# Designing a minibinder against a MEKHLA domain-containing protein

A phenylalanine stood out on a helix of the target, a MEKHLA domain-containing protein from Rhodobacterales. With nearby methionines it formed a nonpolar patch bordered by arginines, and a 91-residue minibinder laid its β-strands across it.

Target sequence: MQVPGPENSYQAAHAELLLTSFLNVTGRTLLNRADAEALYHAPFPVLSHNTAADPVLTYGNLAAQALWEMGWEQLTAMPSRLTAEPAHREQREAMFAQMRAKGFIEDYAGVRTSASGRRFEIRGAVIWPLLGPDGVKLGEAASFREYGFF

Starting binder: MKLEFFTPEGGPFLEVEDDLEVSEISSEELEEYVEEAAKEYVAQVFGVELEEIEIELVDLEREENEVWAMYDFDYDGEEYSIFLKAVDDNQ

In silico complex, binder last:
């Protein structure tokens, strides 16, 4: 997927998948103005990955690129498994309970590392499935408004 | 039934279909079946031999036509989780 910009309508098809899945799964709106350009320029990170056997990031808005210190091409070449330190057992159990009960995860906290090696903890993150028209899972997405450096 | 395997934080997602139905087998048979399915997922994803895999059942919740299970396992010094959902075909 090429970098979102005016020439590709800010990857409108993928942005619609992100926004519509968030609304349908959580019952909430991610942004007041729910369009692709607004998503790409949102003041908080939004990321997604695909469902491949070794999933790769498929999207990262400008806020995510800034936080990870990675441009679009670097970020979307990254295997999803490399984006996070393993969660603690208690948190994994809470994630399981939320997925079973409501189909998405919220209040997630986890540690990430930027391209320069700077560790940061994301907080209050929401993780939701990207669902196609027939409920087929196409990936997963995450968004968060809070983070802190160590 | 349709089995879905996934992990928190962006691990592999796999989907498998089987002629068995959750509603048609005992709880003991179901637990044995989903454990073997989870081991096969680990073998496929992590490249380890099936007979060497040890996983820990953390939680299992069964309904009439659906089961959810969580397994943990250790690999290369780290602890991982597998979330499994199985749902009967004609739900």
């Amino acid at each position: 997927m090429q970098v979102p910009g005016p020439e590709n309508s800010y990857q409108a098809a993928h942005a619609e998948l992100l926004l519509t899945s968030f609304l349908n799964v959580t019952g909430r709106t991610l942004l007041n103005r729910a369009d692709a350009e607004a998503l790409y320029h949102a003041p908080f990170p939004v990321l997604s990955h695909n469902t491949a056997a070794d999933p790769v990031l498929t999207y990262g808005n400008l806020a995510a690129q800034a936080l990870w210190e990675m441009g679009w091409e670097q970020l979307t070449a990254m295997p999803s498994r490399l984006t996070a330190e393993p969660a603690h057992r208690e948190q994994r159990e809470a994630m399981f309970a939320q997925m079973r009960a409501k189909g998405f995860i919220e209040d997630y906290a986890g540690v990430r590392t930027s391209a320069s090696g700077r560790r940061f903890e994301i907080r209050g993150a929401v993780i939701w499935p990207l669902l196609g028209p027939d409920g087929v899972k196409l990936g997963e997405a995450a968004s968060f408004r809070e983070y802190g450096f160590f | 039934m349709k089995l879905e395997f996934f992990t928190p934080e962006g691990g592999p997602f796999l989907e498998v279909e089987d002629d068995l139905e959750v509603s048609e087998i005992s709880s003991e048979e179901l637990e044995e079946y989903v454990e073997e399915a989870a081991k096969e997922y680990v073998a496929q994803v992590f490249g380890v031999e099936l007979e060497e895999i040890e996983i820990e059942l953390v939680d299992l919740e069964r309904e009439e036509n659906e089961v959810w299970a969580m397994y943990d396992f250790d690999y290369d010094g780290e602890e991982y989780s597998i979330f499994l959902k199985a749902v009967d075909d004609n739900q």

That phenylalanine, target F96, was met by binder D59, W68, M70 and F83. Binder E56, D72 and E79 faced target R89 and R92, while a binder loop carrying E9 and G10 reached target Y108 and S80. All structures and binding effects here were predicted, and none is an experimental finding.

## 1. P12G and E61I

P12G with E61I was evaluated for its effect on binding, and the prediction was favorable relative to the start. In a binder loop, P12 had rested on target A53, whereas glycine only grazed A52, A53 and P55. On strand 3, I61 lay against target R100, as the glutamate had.

Glycine may have relaxed the loop, and isoleucine may have suited the nonpolar stem of the arginine, but their contributions could not be separated. Both were carried forward in the current lead.

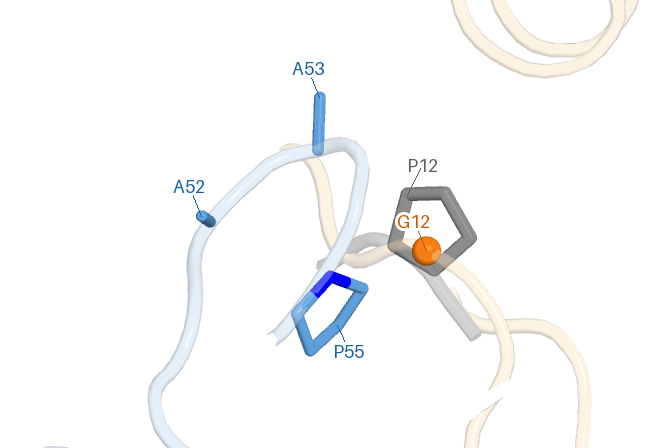
P12G near target A52, A53 and P55, with the old side chain gray, the new one orange and target residues blue. Throughout, dashed lines are the polar contacts of just the one model drawn; a bond that most other predictions lack is treated as absent in the text.

## 2. F13M and M70I

Computationally, the binder carrying F13M and M70I bound far less favorably than the current lead. On strand 2, binder F13 had touched target T51 and K137 and made a backbone hydrogen bond with A52. Methionine lost K137 and shifted that bond to T51.

On strand 4, binder M70 had spanned target R92, E93 and F96, but isoleucine reached only F96. A shorter, branched side chain probably covered this helix poorly. Neither mutation was kept.

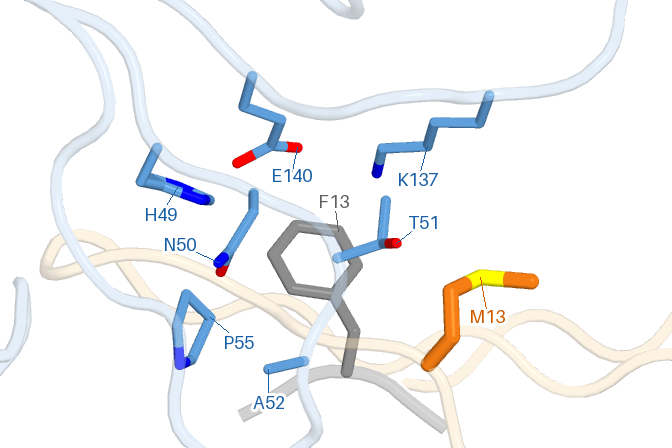
F13M near target T51, A52 and K137.

## 3. F13N and F83V

F13N and F83V yielded a binder predicted to grip the target much less firmly than the current lead. Binder N13 kept target T51, lost K137 and bonded through its backbone to A53. On strand 5, the ring of binder F83 had covered target M95, F96 and M99, while valine met only F96. Uncovering the methionines was a plausible cost, and the pair was dropped.

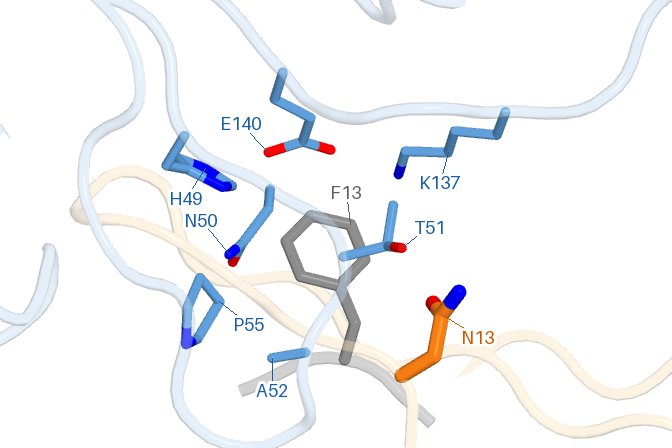
F13N beside target T51, A52 and K137.

## 4. F13S and F46Y

Against the current lead, F13S with F46Y was predicted to leave binding about unchanged. Binder S13 merely brushed target T51 and A52, and binder position 46, on helix 1, had no lasting target contact with either side chain.

Binder E9 also lost its contacts with target Y108, as it had in designs 2 and 3. Neither that loss nor removal of the F13 ring therefore seemed enough to explain those setbacks, which pointed toward M70I and F83V. The current lead stayed.

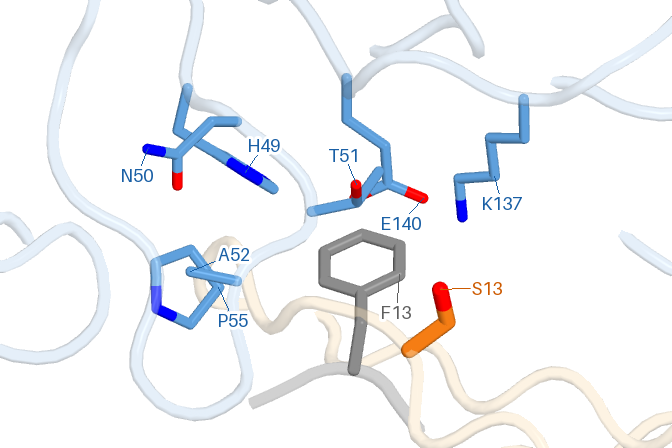
F13S with target T51, A52 and K137.

## 5. F13R and F83Y

With F13R and F83Y present, the binder's hold was expected to loosen relative to the current lead. Binder R13 still touched target T51 and K137, but placed a positive charge beside that lysine. Binder Y83 retained target M95 and F96 and hydrogen-bonded to the backbone of R92 and F96, while losing M99. Charge repulsion or the cost of burying a hydroxyl may have outweighed the new bonds. Both mutations were discarded.

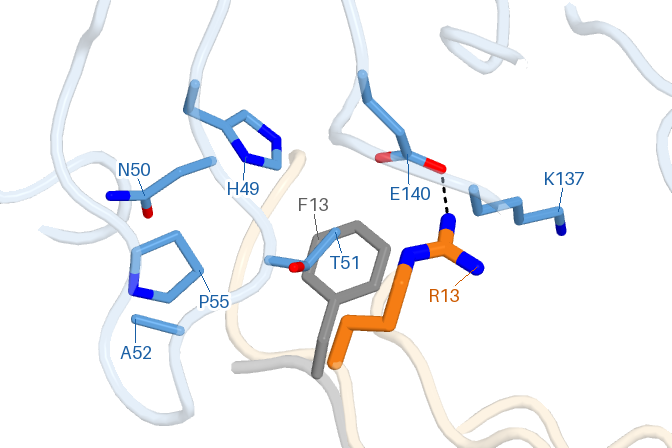
F13R near target T51, K137 and E140.

## 6. A69S and E79V

A69S with E79V was assessed against the current lead, and the computed call was unfavorable. Binder position 69, on strand 4, only skimmed target F96 before and after. On strand 5, binder E79 had formed a salt bridge with target R92, which uncharged valine scarcely reached. Losing that charge pair was a likely cause, though serine could also have affected the binder's fold. Neither was adopted.

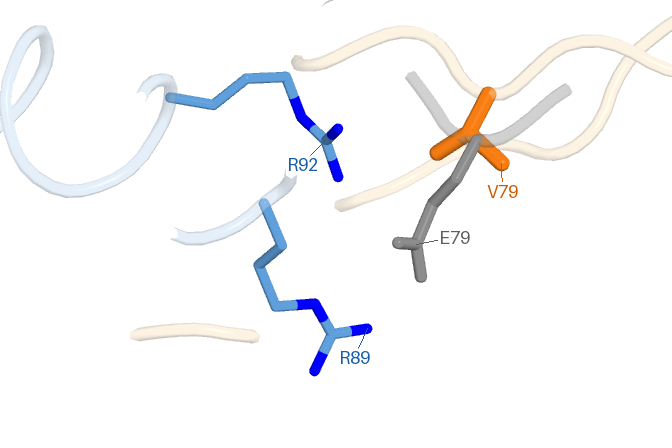
E79V with target R89 and R92.

## 7. W68E and F83W

In the model, the binder carrying W68E and F83W bound far less favorably than the current lead. Binder W68, on strand 4, had covered target F96, M99 and R100, sharing the nonpolar patch with binder F83. The variant could not be placed reliably, so its contacts were unknown. Putting a charge on that patch while enlarging the other ring may have spoiled the fit, and the design was set aside.

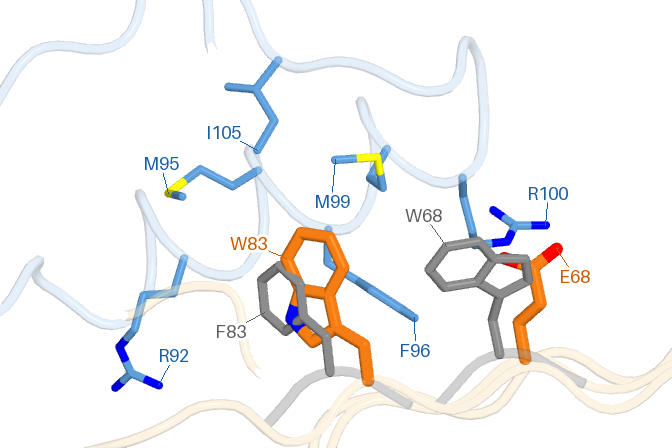
F83W and W68E with target M95, F96, M99 and R100.

## 8. P8M and F83T

P8M and F83T gave a binder with a much weaker predicted grip than the current lead. In the binder loop, P8 had touched target M95, and methionine extended to F96 and M99 too. Binder T83, however, kept only target F96. The flexible methionine apparently could not stand in for the missing ring, or brought a cost of its own by replacing a rigid proline. Neither was retained.

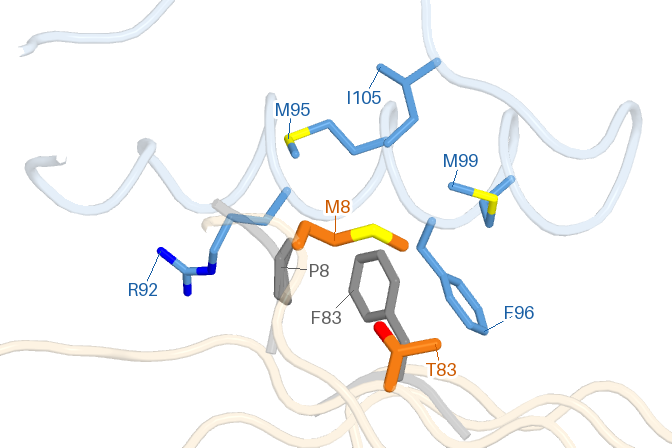
P8M and F83T near target M95, F96 and M99.

## 9. F5L and T7Q

Against the current lead, F5L and T7Q were predicted to make a better binder. Binder position 5, on strand 1, had no persistent target contact before or after. In the following loop, T7 had none either, and Q7 only grazed target E140. These contacts did not explain the gain. Both mutations joined P12G and E61I in the current lead.

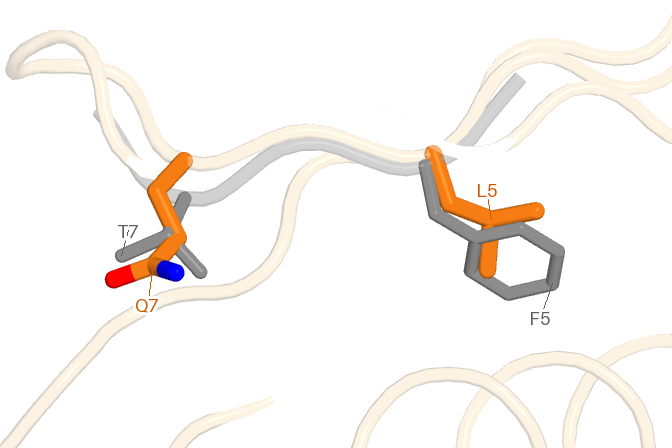
T7Q and F5L, with no target residue close enough to be drawn.

## 10. D59F and F83Q

With D59F and F83Q in place, the modelled hold loosened greatly compared with the current lead. Binder D59, on strand 3, had leaned on target F96, and binder F83 on target M95 and F96. No dependable bound arrangement emerged for the variant. Polar glutamine was presumably a poor match for this patch, although the added bulk at position 59 could also have interfered. The pair was rejected.

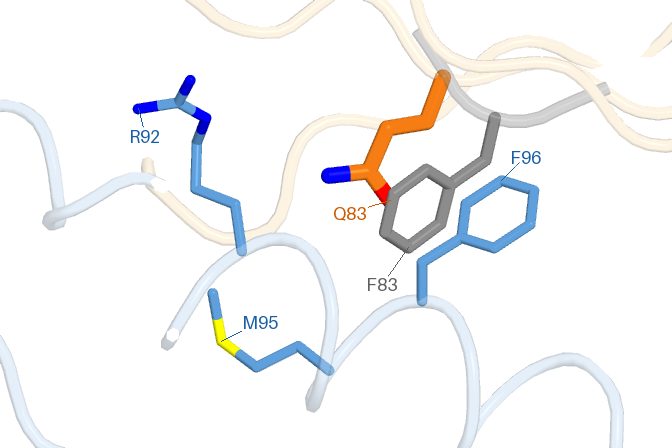
F83Q with target R92, M95 and F96.

## 11. E9Y and W68F

E9Y with W68F was evaluated against the current lead, and the predicted effect was strongly unfavorable. Binder E9 had touched target P86 and hydrogen-bonded to Y108 and the backbone of A87. Tyrosine lay against target R81 instead, and binder G10 lost its backbone bond to target S80.

Binder F68 kept target F96 and R100 but no longer reached M99. Either the disturbed loop or the smaller ring could have been responsible, and neither mutation went forward.

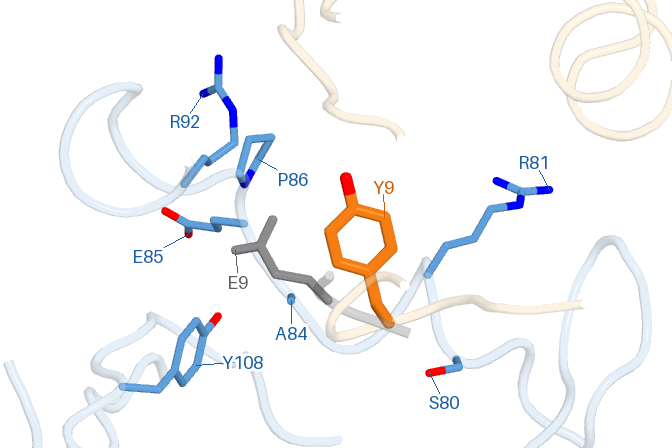
E9Y among target S80, R81, P86 and Y108.

## 12. E9D and F13S

Computationally, the binder carrying E9D and F13S bound comparably to the current lead. The shorter binder D9 still touched target Y108 but lost the glutamate's hydrogen bonds. Binder S13 kept target T51 and the backbone bond to A52, while binder E4 gained a salt bridge with target K137. The lost contacts thus appeared dispensable or replaceable. The current lead was unchanged.

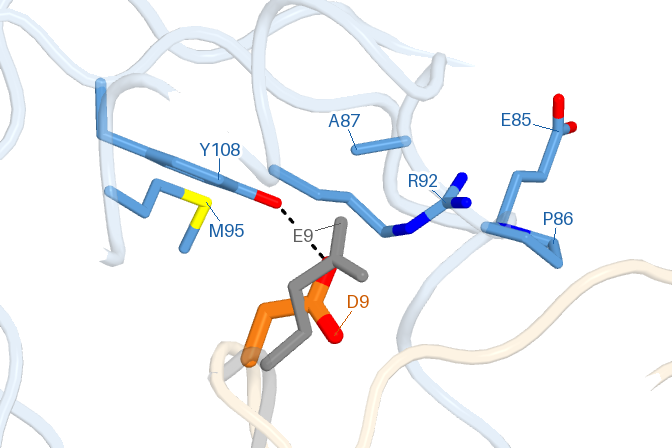
E9D near target P86, A87 and Y108.

## 13. G10A and A69M

G10A and A69M yielded a binder expected to grip less firmly than the current lead. Binder A10 kept the backbone bond to target S80 and added contact with R81, while binder M69 still hardly met target F96. Contacts shifted elsewhere: binder E9 traded its bond to target A87 for a salt bridge with R92, and binder V58 left target E93. Extra bulk at either position may have altered how the binder sat. Both were dropped.

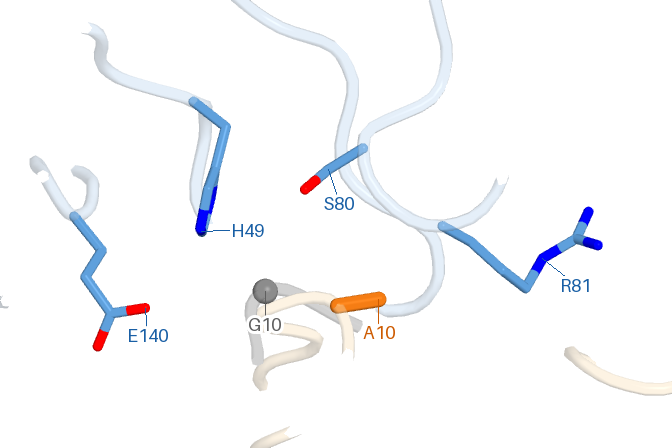
G10A with target H49, S80, R81 and E140.

## 14. A69Y and E79Q

Against the current lead, A69Y and E79Q were predicted to leave a far poorer binder. Binder E79 had formed salt bridges with target R89 and R92, whereas neutral glutamine offered only packing and a hydrogen bond to R92. Binder Y69 remained marginal to target F96. As in design 6, lost charge was a reasonable suspect, and the large tyrosine may also have strained the binder's fold. Neither was kept.

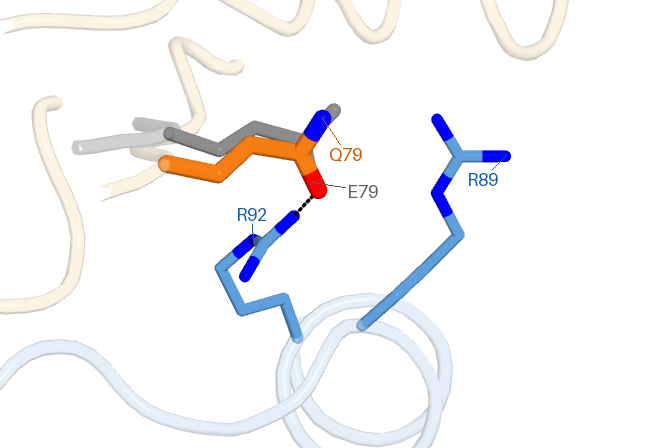
E79Q beside target R89 and R92.

## 15. E9A and D72I

With E9A and D72I present, the binder's hold was predicted to be looser than the current lead's. Binder A9 still touched target Y108 and made a backbone hydrogen bond to E140, but lost the glutamate's bonds. On strand 4, binder D72 had paired with target R89 and R92. Isoleucine made no stable contact, and binder E56 lost its salt bridge to target R89 as well. Since design 12 had tolerated losing the E9 bonds, the weakened acidic cluster seemed the likelier cause. The pair was not adopted.

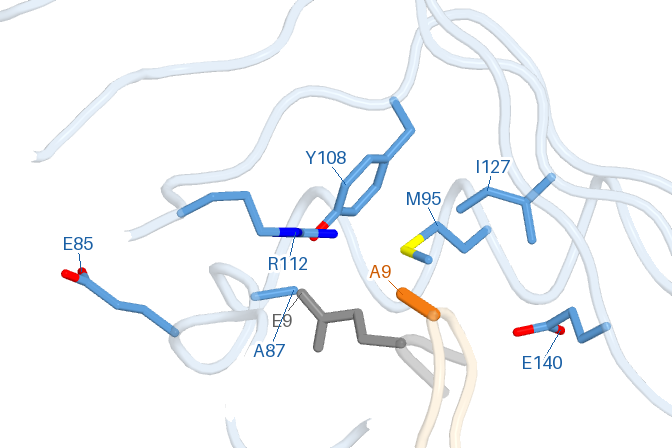
E9A near target A87, Y108 and E140.

## What this target wants from a binder

The best overall was design 9, carrying F5L, T7Q, P12G and E61I. It was predicted to bind far better than the start, with a confidently modelled interface.

Final binder: MKLELFQPEGGGFLEVEDDLEVSEISSEELEEYVEEAAKEYVAQVFGVELEEIEIELVDLIREENEVWAMYDFDYDGEEYSIFLKAVDDNQ

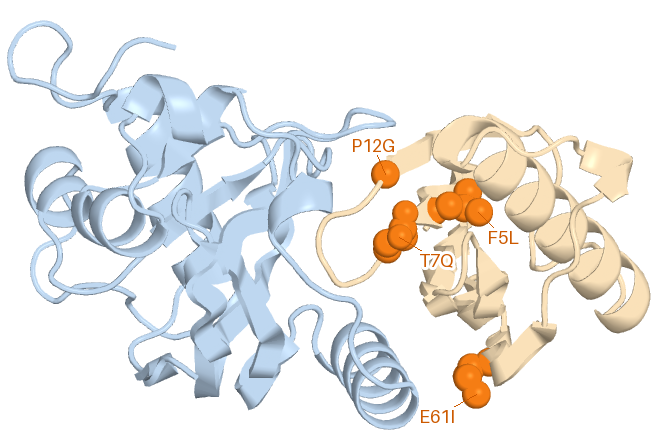
The final complex, with the target pale blue, the binder pale orange and side chains that differ from the start as orange spheres.

The predictions favored large nonpolar side chains over target M95, F96 and M99, supplied by binder W68, M70 and F83. They also favored acids at binder positions 56, 72 and 79, opposite target R89 and R92. The binder's edge was more forgiving, accepting serine at position 13 and aspartate at position 9.

The predictions argued against replacing binder F83, shrinking W68 or M70, neutralizing the acidic cluster, or enlarging G10 or A69. Because mutations always came in pairs, these assignments remained inferences. The designs that improved left the nonpolar center and its flanking acidic cluster intact and changed residues around them.